# Fitting a minibinder to an EthD domain-containing protein

The binder covers a mixed surface on its target, a bacterial EthD domain-containing protein: strands bearing aromatic and small polar residues, neighboring helices, and a loop carrying a tryptophan. The 70-residue minibinder meets this surface with its second and third helices.

Target sequence: MSAQPENLPIYLFGLYRWAGTTPEEFRDHYLNKHVEIGKRIPGVAWYYTFLNREPQTGQEGAPRPDAFAVLCFESEEALREAPNSSAWADAMKDNIGFVSHFDTYSVHRVTLIPEQK

Starting binder sequence: MLTDEELDELDEIADRALEASKDPDASIEERFRGMNIYYQIEAAEYALTKSPIRKRESEAFLKEILRENR

Predicted structure:
Amino acid sequence: MSAQPENLPIYLFGLYRWAGTTPEEFRDHYLNKHVEIGKRIPGVAWYYTFLNREPQTGQEGAPRPDAFAVLCFESEEALREAPNSSAWADAMKDNIGFVSHFDTYSVHRVTLIPEQK
Amino acid sequence: MLTDEELDELDEIADRALEASKDPDASIEERFRGMNIYYQIEAAEYALTKSPIRKRESEAFLKEILRENR
Repeated sequence: MSAQPENLPIYLFGLYRWAGTTPEEFRDHYLNKHVEIGKRIPGVAWYYTFLNREPQTGQEGAPRPDAFAVLCFESEEALREAPNSSAWADAMKDNIGFVSHFDTYSVHRVTLIPEQK
Repeated sequence: MLTDEELDELDEIADRALEASKDPDASIEERFRGMNIYYQIEAAEYALTKSPIRKRESEAFLKEILRENR
């Protein structure tokens, strides 16, 4: 049987740092300040972030994300309502200081090799 | 450089984008587009006041938004 998408809906974001900032400055604010705001978003079933291990440095033109945020919601309704929450507004406001822009996706997770233990 | 007319257009675009991002009747794609447009305008306008590097990058973003939303 082929793998099937899981039912719960997910927002996936790619986050880009401002020019003139370092990956270390980005990671420090992101992990020590920003994610604490994001953890207050209501209706989240699970929330992961992934740091780009080889962020582009000292270049202009075709930047890549410095991090990915992945928030899974308890239902389609929770996913649709999250942007109206105060935690979401706070997170967007906090982004201004360290994120130049971000990509957004609505996705489903497919588990191909389950985590062990 | 952005003109006063371009800045007024960006304010109108940001207002519509914010409302679209909150519209419970809109598709997820439409709400995401609104959220991204709103954010880019707000962040770039904030950055215009901060440093020459951020100003240049922000002006490029704002010009792109104008081209894409006309």

All structures here are modeled, so every effect on binding is a prediction rather than a measurement. Each candidate is made from, and compared with, the template, meaning the best design so far.

## 1. Tyr39Phe

Binder Tyr39, in helix 2, lies against target Met92, Asn95, Ile96, His101 and Phe102, and hydrogen-bonds to the backbone of Asn95, Ile96 and Val99. What does removing its hydroxyl do?

Prediction: Computed binding is essentially unchanged, and the template stays. Phenylalanine loses the hydrogen bonds but keeps the neighbors and also touches target Val99 and Ser100, suggesting that the ring does most of the work.

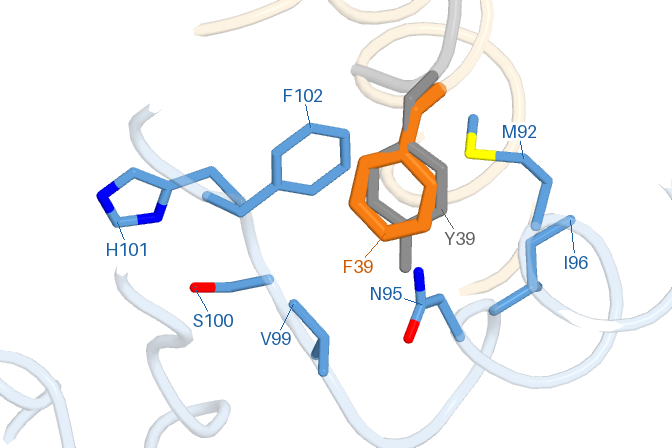
Tyr39Phe, with the old side chain gray, the new one orange, and target residues including Met92, Ile96 and Phe102 blue. In every panel, a dashed line is a polar contact in that particular model; a bond that most other predictions lack is treated as absent in the text.

## 2. Tyr39Arg/Glu57Leu

Binder Tyr39 fills the pocket around target Ile96, while Glu57, in helix 3, touches target Trp18 and hydrogen-bonds to the Ala19 backbone. How do arginine and leucine fare?

Prediction: Computed binding goes down. The candidate cannot be placed reliably. A charge in a largely nonpolar pocket may be costly, but neither mutation is isolated.

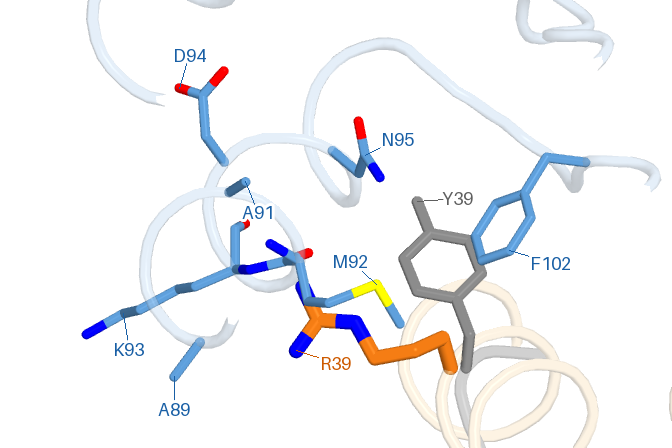
Tyr39Arg, overlaid on the template's pose, near target Met92, Asn95 and Phe102.

## 3. Met35Gln/Tyr46Arg

In binder helix 2, Met35 contacts target Met92, Phe102 and Thr104, and Tyr46 rests on target Ile96. What if both become more polar?

Prediction: The pair is disfavored by the calculation, and its binding geometry is uncertain. Either mutation could spoil a hydrophobic contact.

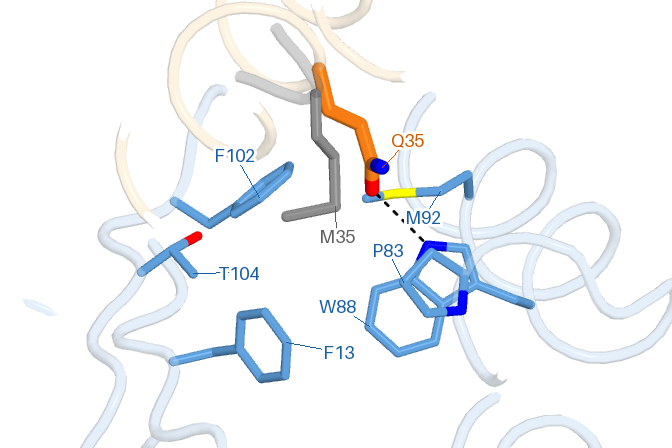
Met35Gln among target Trp88, Met92, Phe102 and Thr104.

## 4. Arg54His/Arg56Lys

In binder helix 3, Arg54 leans on target Trp18, while Arg56 has no lasting target contact. What follows from replacing both?

Prediction: The pair is predicted to be neutral and is not kept. His54 retains target Trp18 and adds contact and a backbone hydrogen bond with Ala19. Binder Ile53 and Glu57 lose their links to that alanine, perhaps cancelling the gain.

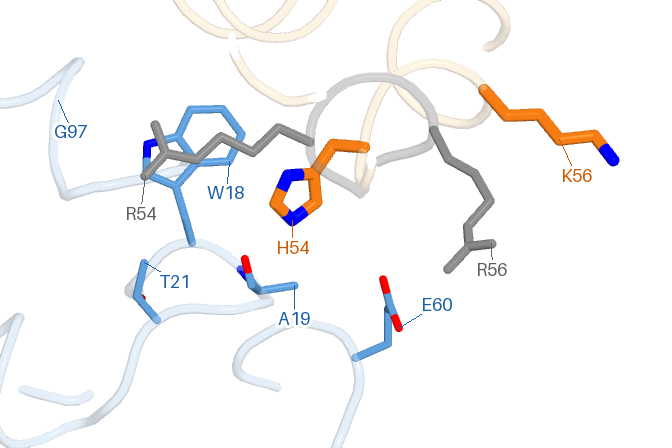
Arg54His/Arg56Lys with target Trp18, Ala19 and Thr21.

## 5. Ser58Tyr

Binder Ser58, in helix 3, only grazes target Trp18. What does an aromatic ring do here?

Prediction: The predicted effect is negative. No dependable pose emerges, possibly because tyrosine crowds the space beside the tryptophan.

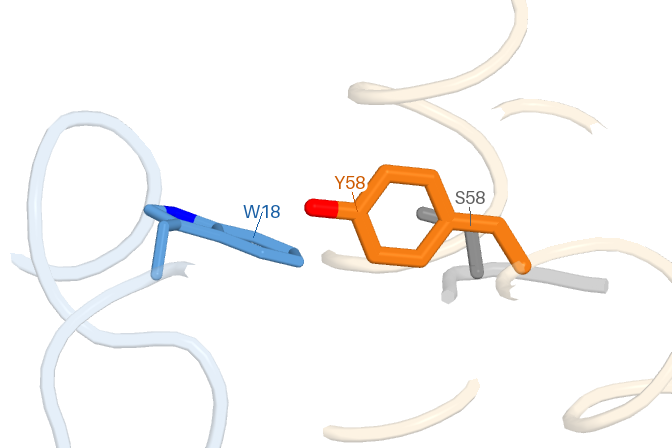
Ser58Tyr beside target Trp18.

## 6. Glu57Thr

Binder Glu57 reaches target Trp18 and the Ala19 backbone. How does a short, uncharged threonine compare?

Prediction: Predicted binding is about unchanged, so the template stands. Thr57 makes no steady target contact, while binder Tyr39 gains one with target Val99. Glutamate apparently brings little net benefit.

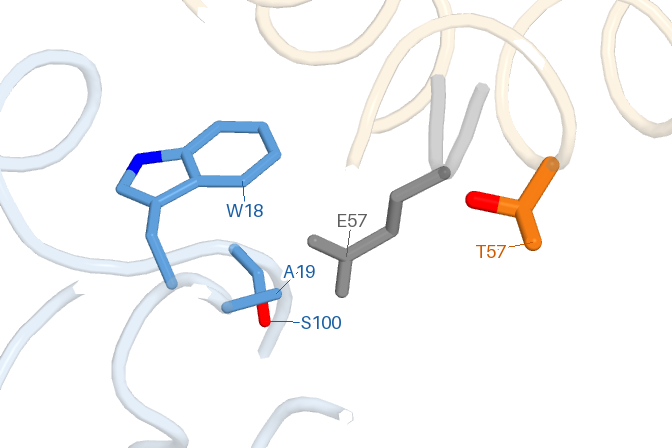
Glu57Thr near target Trp18, Ala19 and Ser100.

## 7. Glu57Gln

Binder Glu57 brings a negative charge to its contacts with target Trp18 and Ala19. What about an amide of the same length?

Prediction: Computed binding goes up, and this candidate becomes the template. Gln57 lies against both residues and keeps the backbone hydrogen bond, while binder Ile53 gains target Gln59 and binder Phe61 gains target His101. Keeping the reach without the charge may suit a loop with target Glu60 nearby.

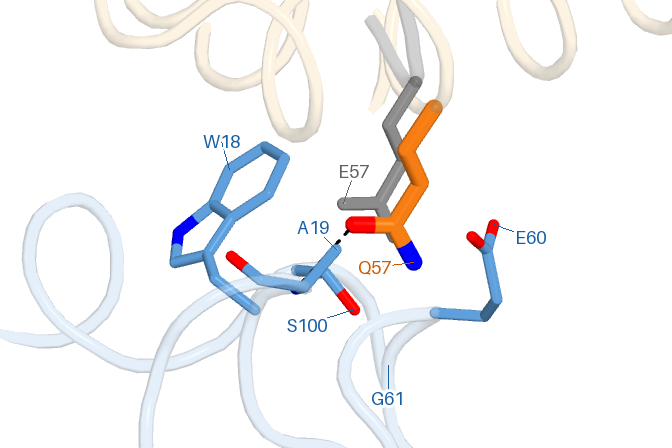
Glu57Gln with target Trp18, Ala19 and Glu60.

## 8. Arg54Met/Gln57Leu

Binder Arg54 and Gln57 both touch target Trp18, and Gln57 also bonds to target Ala19. What happens with two hydrophobic replacements?

Prediction: Predicted binding is reduced. Met54 still meets the tryptophan, but Leu57 disengages, and binder Ile53 loses target Ala19. Losing glutamine's contacts is a plausible cause, though methionine may contribute.

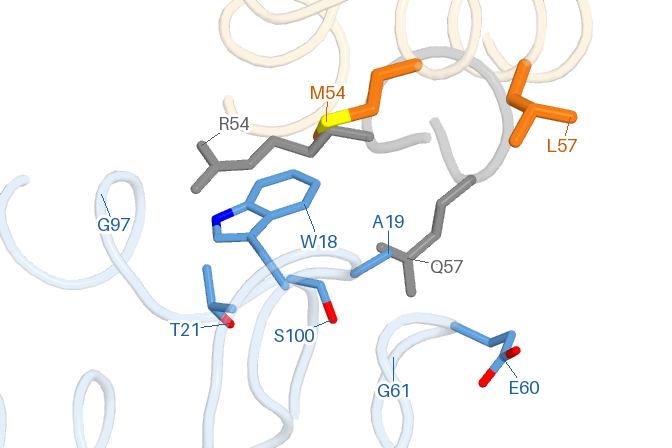
Arg54Met/Gln57Leu near target Trp18 and Ala19.

## 9. Pro24Ser/Gln57Ser

Binder Pro24 sits in a loop without steady target contact, whereas Gln57 engages target Trp18 and Ala19. How does serine do at both sites?

Prediction: The pair is predicted to be deleterious. Ser24 brushes target Arg80 and binder Lys22 gains target Asn84, but Ser57 and Ile53 lose their target contacts. Serine is probably too short at 57, although the loop mutation may also matter.

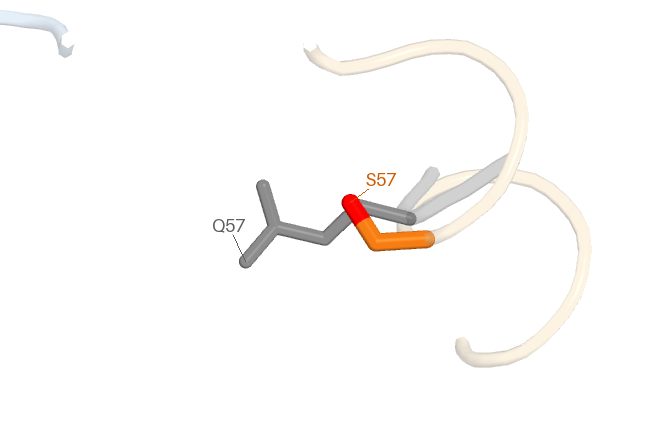
Gln57Ser, with the old binder overlaid on the new pose and no target residue close enough to draw.

## 10. Ala44Gly/Arg54Gln

Binder Ala44, in helix 2, skims target Trp18, and Arg54 rests against it. What results from trimming one and neutralizing the other?

Prediction: Predicted binding is improved, and both mutations enter the template. Gly44 and Gln54 touch the tryptophan much as their predecessors do, so the contacts do not explain the gain or assign it to either mutation.

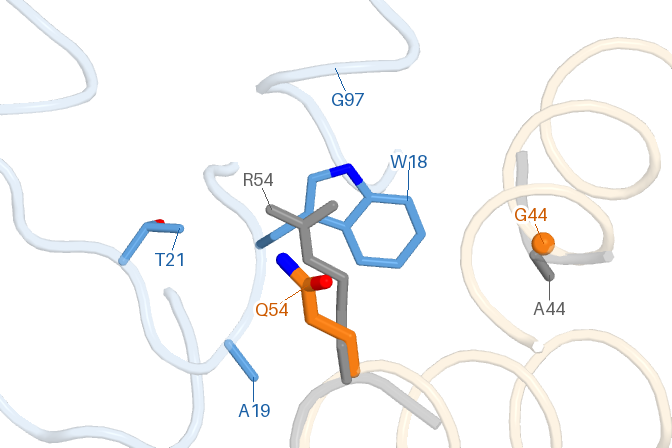
Ala44Gly/Arg54Gln with target Trp18, Ala19 and Gly97.

## 11. Ile53Pro/Leu62Phe

In binder helix 3, Ile53 contacts target Ala19 and Gln59, while Leu62 has no regular target partner. What do proline and phenylalanine bring?

Prediction: The pair is favored by the calculation and carried forward. Pro53 sits against target Ala19 and Gly20, Phe62 stays unengaged, and binder Arg31 gains a hydrogen bond to the target's Arg80 backbone. Proline may steady the start of the helix, but its share is unknown.

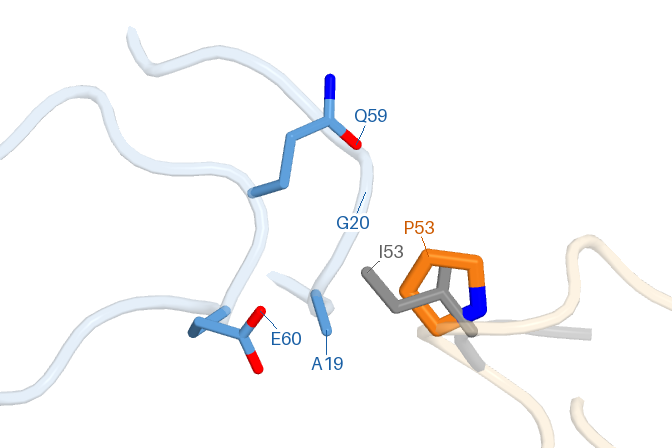
Ile53Pro beside target Ala19, Gly20 and Gln59.

## 12. Gln40Ala/Gln57Asn

Binder Gln40, in helix 2, touches target His101, and Gln57 reaches target Trp18 and Ala19. What if both are shortened?

Prediction: Computed binding goes down sharply, with no trustworthy placement of the binder. Lost reach at either position could be responsible.

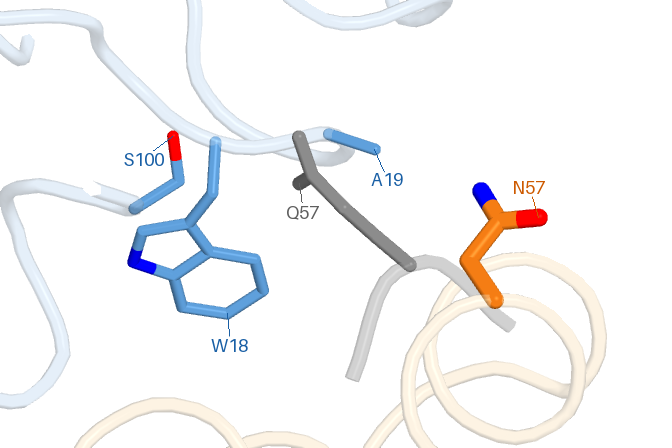
Gln57Asn near target Trp18, Ala19 and Ser100.

## 13. Gln40Asp/Ala43Met

Binder Gln40 meets target His101, and Ala43, a turn along helix 2, sits against target Trp18 and Ile96. How are an acid and a longer side chain received?

Prediction: The predicted effect is strongly negative, and the pose is unresolved. Methionine may overfill a tight space, or aspartate may place a charge unfavorably.

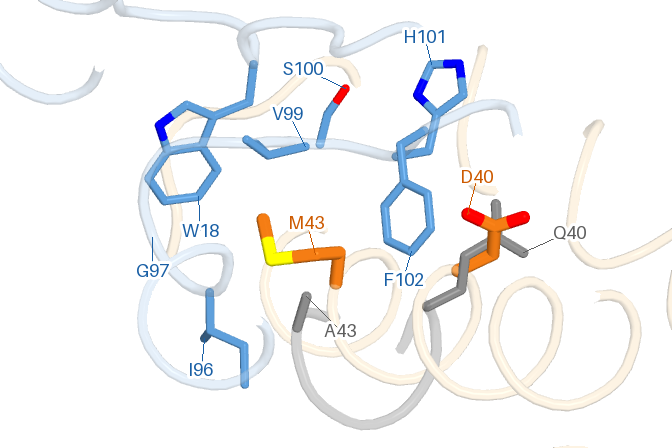
Gln40Asp/Ala43Met with target Trp18, Ile96 and His101.

## 14. Tyr39Ala

Binder Tyr39 still occupies the pocket formed by target Met92, Asn95, Ile96, His101 and Phe102. What happens with only a methyl group there?

Prediction: Predicted binding is greatly reduced. Ala39 retains only target Phe102. Since phenylalanine also lacks the hydrogen bonds yet is neutral in the starting design, the missing ring is the likely cause.

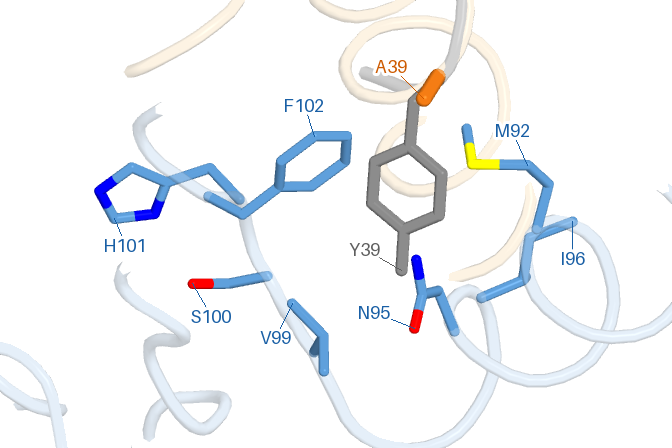
Tyr39Ala among target Met92, Ile96 and Phe102.

## 15. Gln57Val/Phe61Asn

Binder Gln57 contacts target Trp18 and Ala19, and Phe61, a turn along helix 3, covers target Ser100 and His101. How do valine and asparagine compare?

Prediction: The calculation strongly disfavors the pair. Val57 scarcely reaches target Ala19 and Glu60, Asn61 has no stable contact, and binder Gln40 loses target His101. Both replacements seem too short, though their costs cannot be separated.

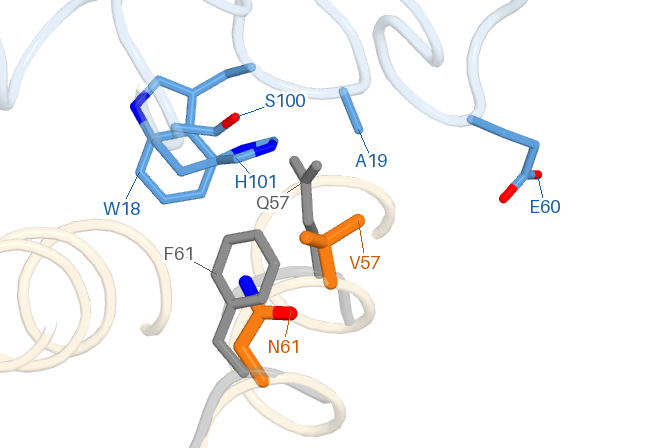
Gln57Val/Phe61Asn with target Trp18, Ala19, Ser100 and His101.

## 16. Tyr39Val

Binder Tyr39 spans its pocket from target Met92 and Phe102 to Asn95 and Ile96. What does a compact, branched hydrophobic residue do there?

Prediction: Computed binding goes down steeply. Val39 touches only target Met92 and Phe102, and contacts shift elsewhere, with binder Phe32 trading target Tyr105 for Phe13 and Trp88. Hydrophobicity without the ring's size appears insufficient.

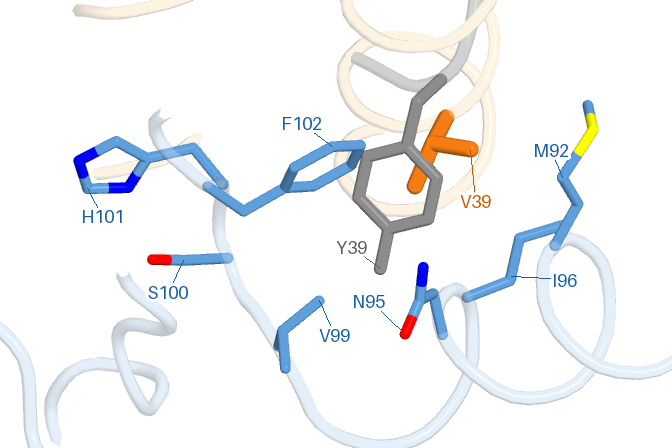
Tyr39Val among target Met92, Asn95, Ile96 and Phe102.

## 17. Pro53Tyr/Gln54Glu

Binder Pro53 lies against target Ala19 and Gly20, and Gln54 against target Trp18. What is the effect of introducing an aromatic ring and a negative charge?

Prediction: The pair is predicted to be deleterious. The old contacts persist and Tyr53 even adds a hydrogen bond to target Gln59, so contacts do not explain the loss. Proline's rigidity may be missed, or target Glu60 may repel the new glutamate.

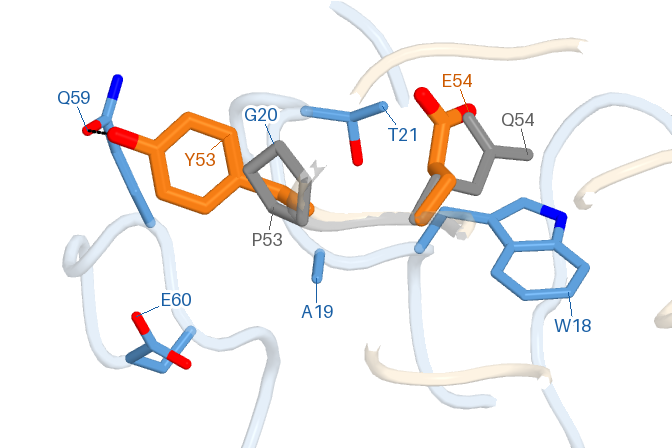
Pro53Tyr/Gln54Glu near target Trp18, Gly20, Gln59 and Glu60.

## 18. Ala47Val

Binder Ala47, in helix 2, presses on target Trp18. What do two extra methyl groups change?

Prediction: Predicted binding is severely reduced, and no reliable complex emerges. The fit against the tryptophan is probably too close for a branched side chain, and valine also suits helices less well.

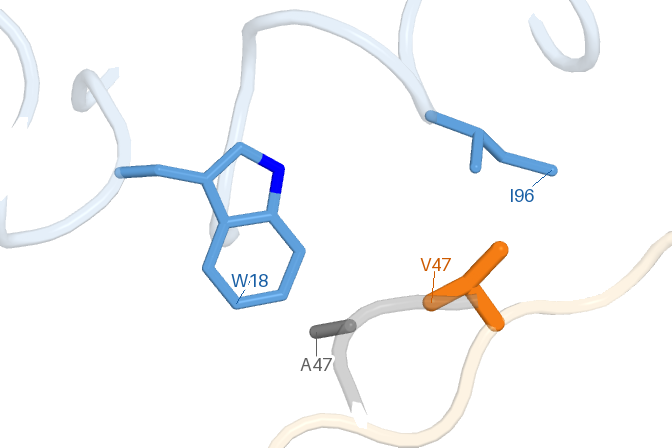
Ala47Val, overlaid on the template's pose, beside target Trp18 and Ile96.

## 19. Gln54Gly

Binder Gln54 flanks target Trp18. What happens without its side chain?

Prediction: The predicted effect is large and negative. Gly54 makes only glancing contact with target Trp18 and Ala19, and binder Arg31 loses its hydrogen bond to target Arg80. Lost packing and a more flexible helix are both plausible causes.

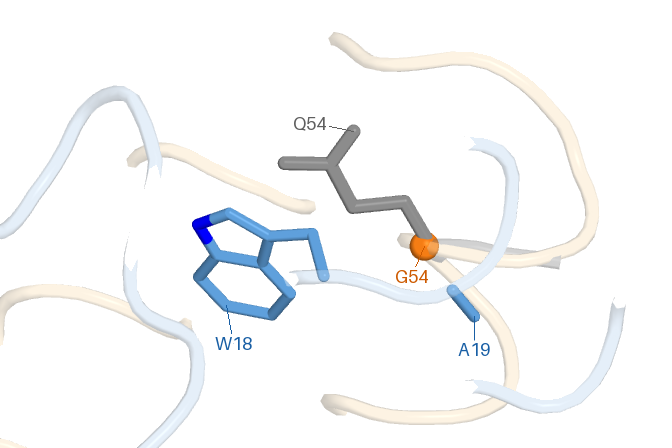
Gln54Gly beside target Trp18 and Ala19.

## The final design

The best design is candidate 11, which carries Ala44Gly/Ile53Pro/Arg54Gln/Glu57Gln/Leu62Phe. Its predicted binding is greatly improved over the start, and its interface is modeled with confidence.

Final binder sequence: MLTDEELDELDEIADRALEASKDPDASIEERFRGMNIYYQIEAGEYALTKSPPQKRQSEAFFKEILRENR

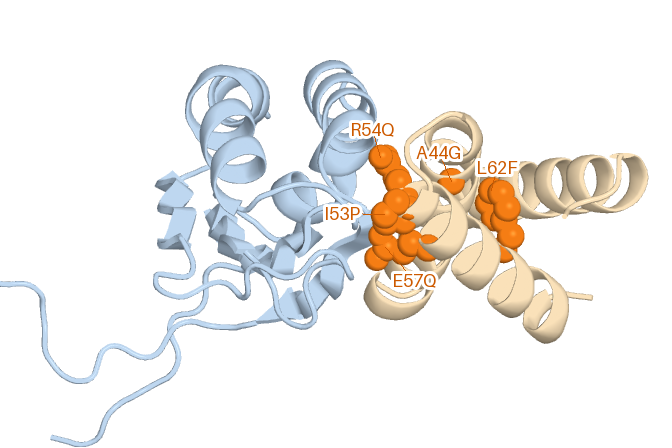
The final complex, with the target pale blue, the binder pale orange, and side chains that differ from the start as orange spheres.

## What this target wants from a binder

On binder helix 2, the predictions favor an aromatic ring at 39, filling the pocket around target Met92, Ile96 and Phe102; its hydroxyl appears dispensable. They favor alanine at 47, and probably at 43, against target Trp18. Binder Met35, Gln40 and Tyr46 seem worth keeping, though each is tested only in a pair. Binder Ile28, Phe32 and Asn36 contact the target strand around Thr104 and Ser106 but remain untested.

On helix 3, the predictions favor a long, neutral glutamine at 57, reaching target Trp18 and the Ala19 backbone. Binder Pro53 and Gln54 along that loop, and Phe61 over target Ser100 and His101, complete the favored arrangement, with support mostly from paired mutations.

The calculations disfavor small residues at binder position 39, added bulk at 47 or 58, and glycine at 54. Less certainly, they also disfavor new charges at 39, 40 or 46 and an acid at 54.